Researcher: How does a binder grip a surface crowded with charges? This site on the Pvc16 N-terminal domain-containing protein from Paenibacillaceae mixes acidic and basic side chains with small nonpolar patches. Our binder is a nanobody, numbered sequentially along its chain.

Target: MADYSIVTDIGLSLVKVLREELVPELIAHADGVGLAHPGDKGDMNLSLYLYEIKENTDFRSSDLIDQGDKMRYPSIALDLSYLITAHSASDVLTRAIDEQRIMGKMMQVLHDHNILRGEDLVGSLAGTNGAYRIVKEEIPLETAISLFPNLPYKLSLSYKLGPVYLDSTRTKSVSRVRERHLKVEQS

Starting binder: QVQLVESGGGLVQAGGSLRLSCVVSGSAFSSYTLGWYRQAPGKQRELVAAIKRRGSTYYVDSVKGRFTISKDNAKKTVYLQMNSLKPEDTADYFCNLRDYLSRDFTVWGQGTQVTVSS

Structure prediction before any mutation:
């Protein structure tokens, strides 16, 4: 059962794809790509920061989901927004070049492979038929700057992934067959 | 366990060609990035070429246009076609397999020697 871990597993799936395409050519080690705020990146060369989760109301449903002897309450459809930032430990003469190369390749990868599915997916998503579209998202510069409180702003790009369905754990027991007989007998 | 077996190395004259093969057993071959590295005596092991799970390729500058990496998922084999060989290509060649979910998981083959005579 995919549970609350789906939010983490989407992020890890995105990290996997970026590691595969950037390591070792532009980023020396897989740990150089990870989920982190850009100000808490450690030794990372690419940080992916989940900064916003919104419900996607276009996919909202109030219908209970039939599971045989019980009904499940509807899932929440979510859109996940990531702020992606490159980092280099090189000297000042090459740092910006390294970061721009990494950001350029990252954009190319996500443009060319704009759906996470199949073997891209990890954890609770592995082996599922889920498909999660990656869309480059325009955010106001003021919003991007605000995600760097007390830190120098660095070029960052926003990507939205979704819809992601978070399942409810609530169910309702039902009795199906015997209720139908009673309805027929009344008029 | 995952095992990698290289073949196809040998002695070749400058300007010649060789095709290296690496057969992978004990794994879901299609799920990995596959690469060829080389190590000359007294040198560090260097990446020569890689082919990613999704099919994209990388080559070190010194071999671009001369070497081609490819794979056959059905045979679980990765190839390195080496054309226009030069004496500086002389090295032990190693294939490797990487899984980026598990933090730099890497499996190496035993290597195959390539010697290019002038």

Modeller: All structures and effects of sequence changes here are computed, not measured. Each step is compared with the parent sequence, the best design so far.

Researcher: In the binder's CDR2, Arg53 forms salt bridges with target Glu20 and Asp120 and touches Glu119, though it lies near positive Lys16. Is R53G predicted to enhance binding?

Modeller: No, predicted binding falls sharply, and no reliable arrangement of the complex emerges. Glycine probably leaves that acidic cluster without a key partner.

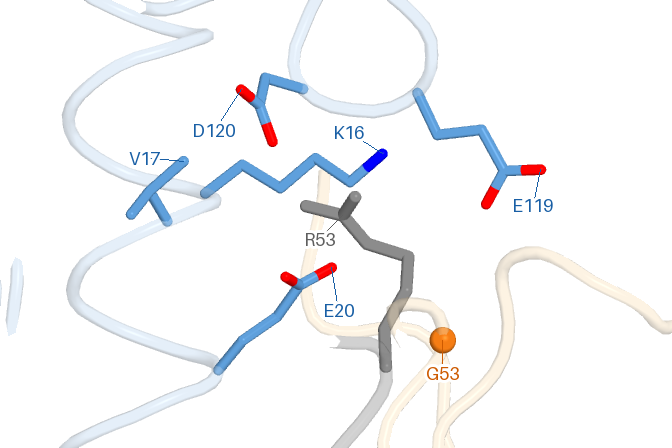
R53G near target Glu20, Glu119 and Asp120, with the old side chain gray, the new one orange and target residues blue. Only one of the repeated predictions is pictured each time, with dashes for its possible hydrogen bonds; the discussion ignores those that don't recur across predictions.

Researcher: Tyr100 in CDR3 rests against target Arg19, Glu20 and Val23, hydrogen-bonding to Val23's backbone and, through its own backbone, to Arg19. Would Y100F be expected to bind less well?

Modeller: No, about as well, so we keep tyrosine. Phenylalanine loses the Val23 hydrogen bond, retains the other contacts and reaches target Ala30, while binder Leu101 gains a backbone bond to Arg19. The hydroxyl seems dispensable.

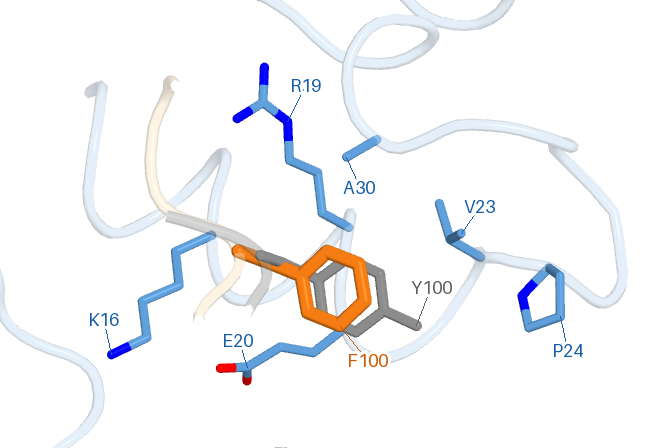
Y100F beside target Arg19, Glu20, Val23 and Ala30.

Researcher: Back to Arg53 and its salt bridges. True or false: R53K weakens predicted binding.

Modeller: True, greatly, leaving no trustworthy placement. Positive charge alone appears insufficient. Arginine's broad guanidinium group may span two carboxylates as lysine's amine cannot.

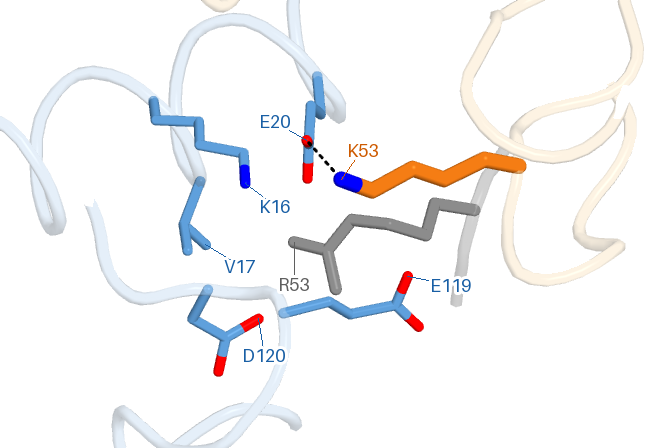
R53K beside target Glu20 and Asp120.

Researcher: Tyr58 in CDR2 lies against target Glu25, and Tyr100 against Arg19, Glu20 and Val23. Up, down or flat after Y58K with Y100W?

Modeller: Far down in the prediction, with no dependable binding geometry. Tryptophan could be too bulky, or lysine a poor substitute for a ring, but the pair doesn't separate those possibilities.

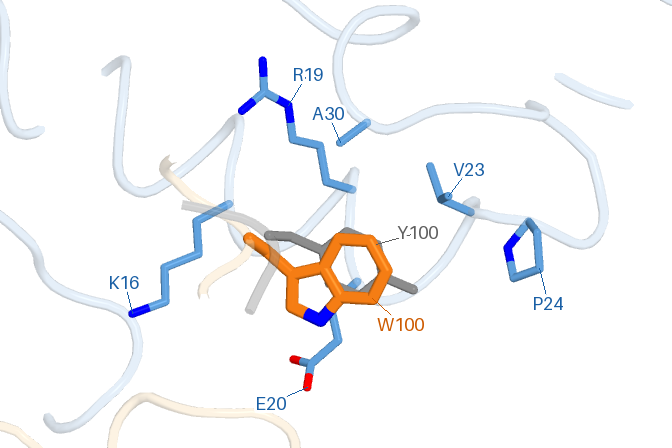
Y100W beside target Arg19, Glu20 and Val23.

Researcher: Ala50 in CDR2 only grazes target Glu25. Would you expect A50R to destabilise the complex?

Modeller: Yes, it is predicted to be far less stable, and its arrangement becomes uncertain. Despite the nearby acid, there may be no room for arginine.

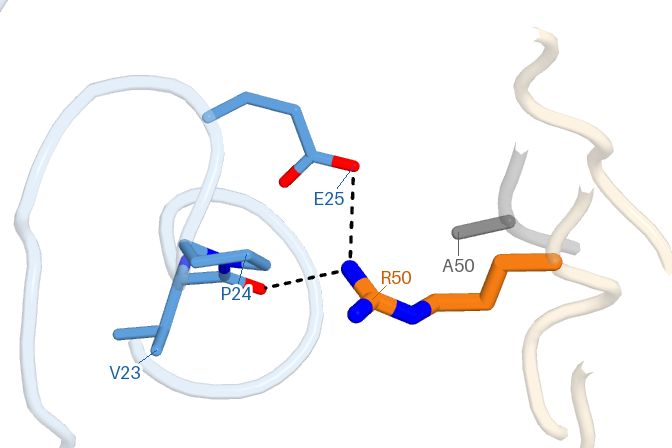
A50R near target Val23, Pro24 and Glu25.

Researcher: Does Y100M, replacing the ring against target Arg19, Glu20 and Val23, enhance modelled binding?

Modeller: Yes, and it enters the parent sequence. Methionine keeps that packing and the Arg19 bond, loses the Val23 bond and adds target Ala30. Binder Tyr58 gains target Pro24, while binder Lys52 loses Glu21. Phenylalanine touches the same residues without benefit, so contacts alone don't explain this. A flexible chain may fit better.

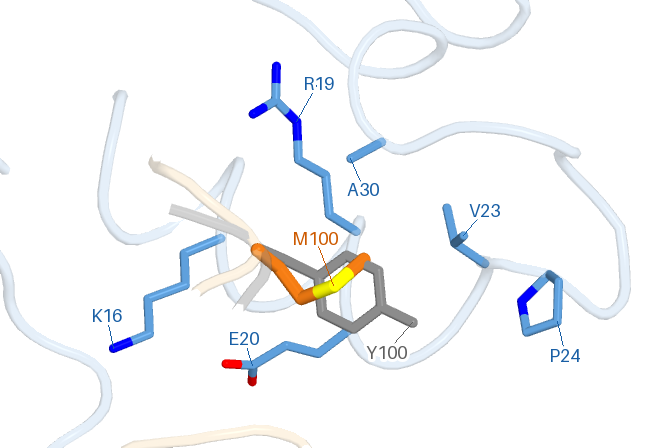
Y100M beside target Arg19, Glu20, Val23 and Ala30.

Researcher: Leu101 in CDR3 now touches target Leu12 and Val122, with its backbone bonded to Arg19. Would L101Y be predicted to bind less well?

Modeller: Yes, less well. Tyrosine preserves those contacts and adds target Lys16, and binder Arg103 settles against target Asp31. Nothing there accounts for the decline.

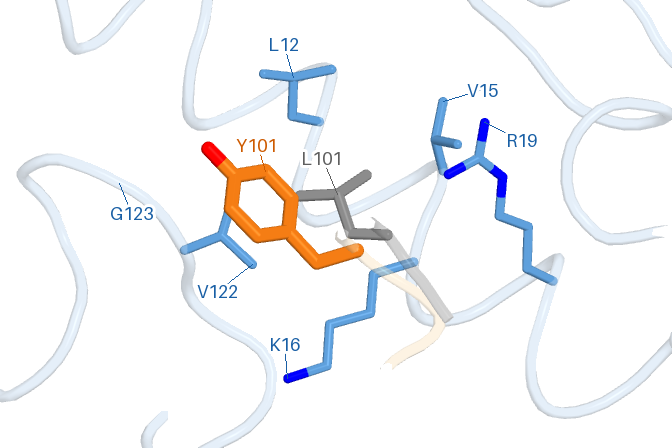
L101Y near target Leu12, Lys16, Arg19 and Val122.

Researcher: Ser31 in CDR1 now just brushes target Lys16 and Glu119. True or false: S31L weakens predicted binding.

Modeller: False; it barely shifts, and serine stays. Leucine leans on Glu119, apparently adding little in this setting.

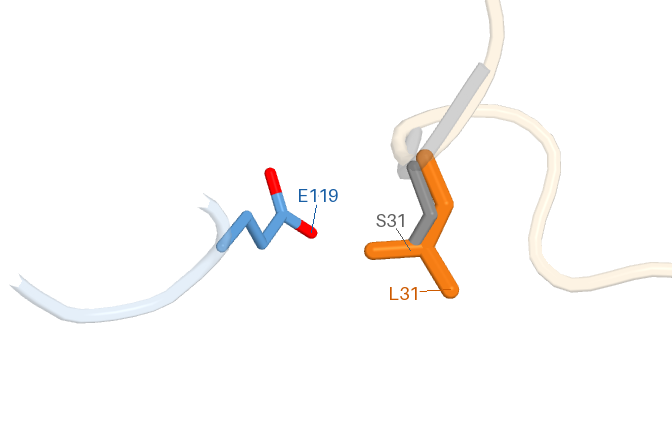
S31L beside target Glu119.

Researcher: Again take Leu101, against target Leu12, Val122 and Arg19. Up, down or flat after L101P?

Modeller: Down, as modelled. Proline touches only target Lys16 and has no backbone NH to donate. The binder's Met100 loses its Arg19 bond, Ser30 its Glu119 bond and Tyr58 its Pro24 contact. New contacts from binder Arg53, Arg98 and Asp104 don't seem to compensate. Proline probably reshapes the loop and uncovers the nonpolar patch.

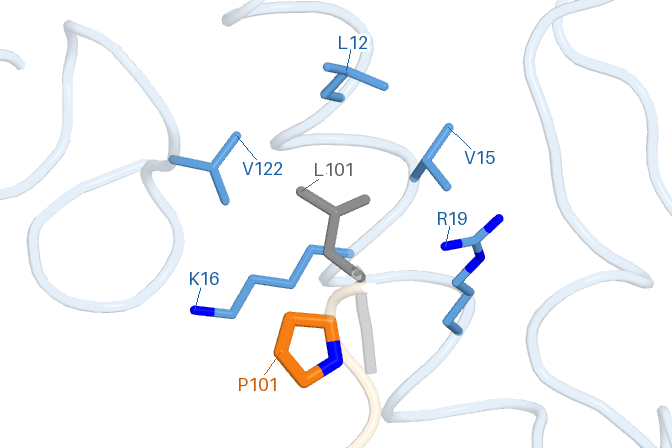
L101P near target Leu12, Lys16, Arg19 and Val122.

Researcher: Arg103 in CDR3 forms a salt bridge with target Asp31. Would you expect R103L to destabilise the complex?

Modeller: No, the prediction is a more stable complex, so Leu103 joins Met100 in the parent sequence. Leucine nestles against target Ala30 and Asp31. Salt bridges compete with water, and this one may be worth less than close packing.

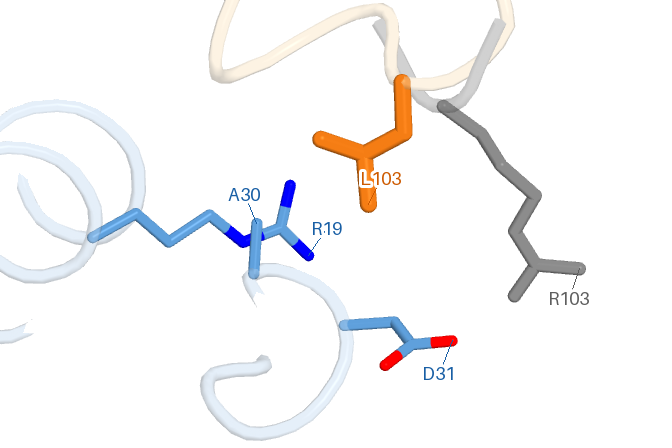
R103L near target Arg19, Ala30 and Asp31.

Researcher: In this parent sequence, Arg53 still bridges target Glu20 and Asp120. Does R53K enhance predicted binding here?

Modeller: No, it again drops steeply, with no credible docking. The apparent need for arginine survives the CDR3 replacements.

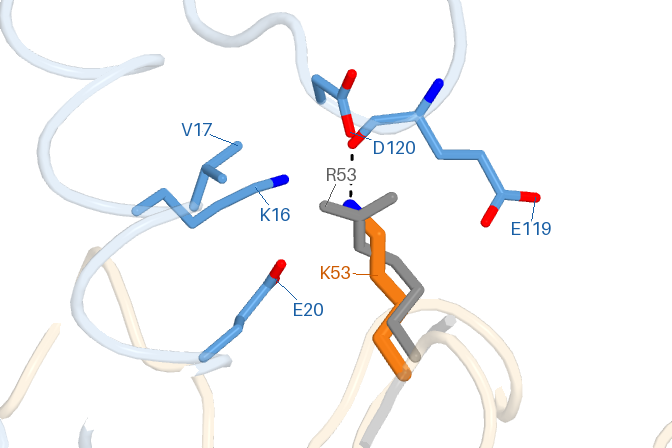
R53K near target Lys16, Glu20 and Asp120.

Researcher: In CDR2, Lys52 bonds to the backbone of target Glu20 and Val23 and pairs with Glu25. Arg54 touches target Val17 and His113 and pairs with Asp120. Would K52V with R54H be expected to bind less well?

Modeller: Yes, far less well, and the binder's position becomes uncertain. Removing two positive charges from an acidic surface is a plausible cause, though neither replacement can be blamed individually.

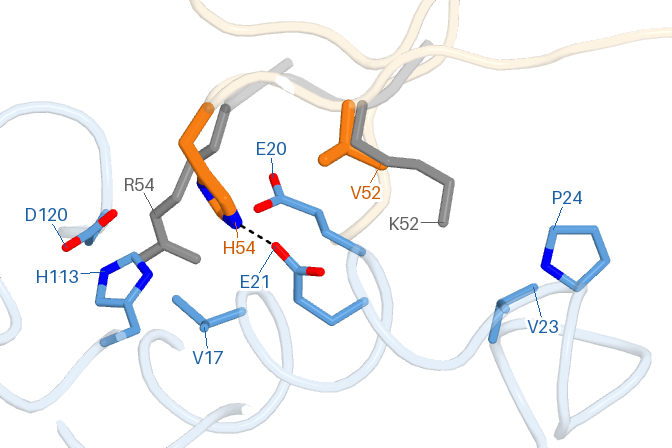
K52V and R54H near target Val17, Glu20, Val23, His113 and Asp120.

Researcher: Take Lys52 alone, with its backbone partners and Glu25 salt bridge. True or false: K52Y weakens predicted binding.

Modeller: True, by a large margin. Tyrosine touches target Glu20 and still bonds to Val23's backbone, but the Glu20 hydrogen bond and the salt bridge disappear. Lysine's charged amine likely serves several oxygens better than a neutral hydroxyl can.

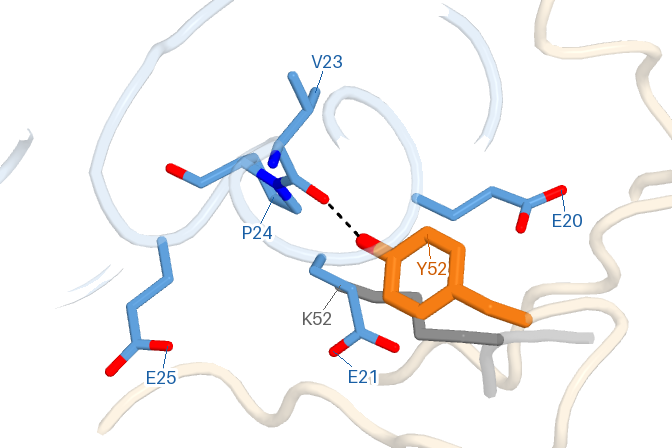
K52Y beside target Glu20, Val23 and Glu25.

Researcher: Tyr58 sits against target Pro24 and Glu25. Up, down or flat after Y58F?

Modeller: Flat in the prediction, so tyrosine stays. Phenylalanine keeps both contacts, suggesting that the ring does the work.

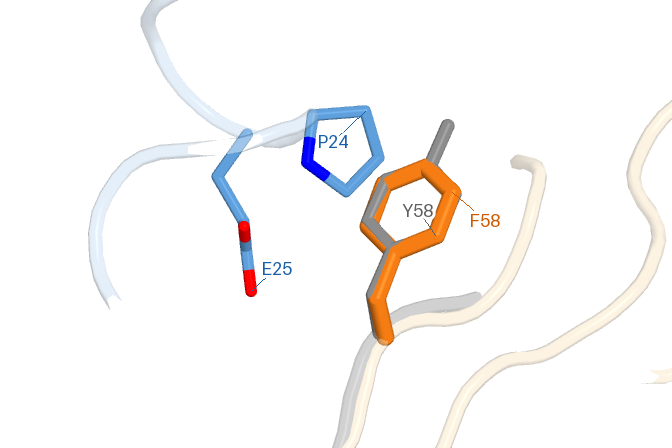
Y58F beside target Pro24 and Glu25.

Researcher: Ser31 skims target Glu119, while Leu101 touches target Leu12, Lys16 and Val122 and bonds to Arg19. Would you expect S31L with L101Y to destabilise the complex?

Modeller: No, it is predicted to be stabilised, and both are kept. Leu31 rests on Glu119, and Tyr101 covers Leu12, Lys16 and Val122 without the Arg19 bond. Separately, before R103L, S31L is neutral and L101Y unfavorable. The gain could reflect their pairing or the presence of Leu103; the contacts don't settle it.

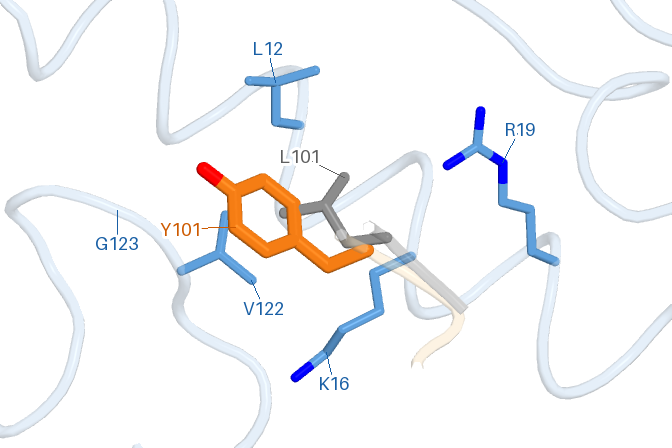
L101Y beside target Leu12, Lys16 and Val122.

Researcher: Which design is best overall?

Modeller: The one carrying S31L, Y100M, L101Y and R103L. Its interface is modelled with confidence, and its predicted binding is far better than the starting binder's.

Final binder: QVQLVESGGGLVQAGGSLRLSCVVSGSAFSLYTLGWYRQAPGKQRELVAAIKRRGSTYYVDSVKGRFTISKDNAKKTVYLQMNSLKPEDTADYFCNLRDMYSLDFTVWGQGTQVTVSS

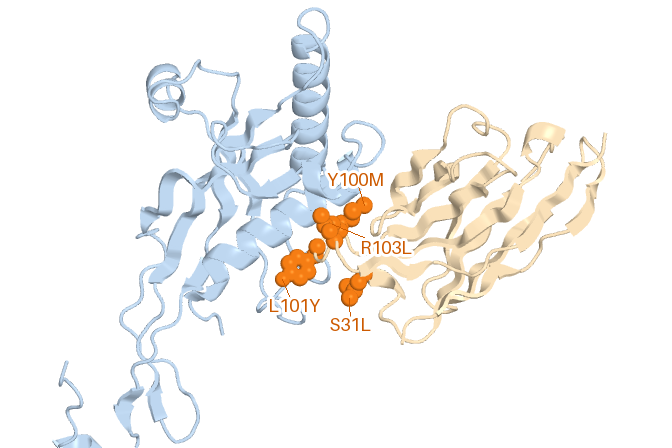
The final complex, with the target pale blue, the binder pale orange and side chains that differ from the start as orange spheres.

Researcher: So what does this target want?

Modeller: The predictions favor a positive CDR2: arginine at 53 for target Glu20 and Asp120, and lysine at 52 for the backbone of Glu20 and Val23. Binder Arg54 also engages Asp120, though it is never replaced alone. At binder position 58, either tyrosine or phenylalanine suits target Pro24 and Glu25.

In CDR3 they favor uncharged packing: methionine at 100 against target Arg19, Glu20 and Val23, and leucine at 103 against Ala30 and Asp31. Position 101 suits a side chain covering target Leu12 and Val122, with tyrosine favored only alongside binder Leu31 and Leu103.

They disfavor glycine or lysine at 53, tyrosine at 52, arginine at 50 and proline at 101, as well as the pairs Y58K with Y100W and K52V with R54H.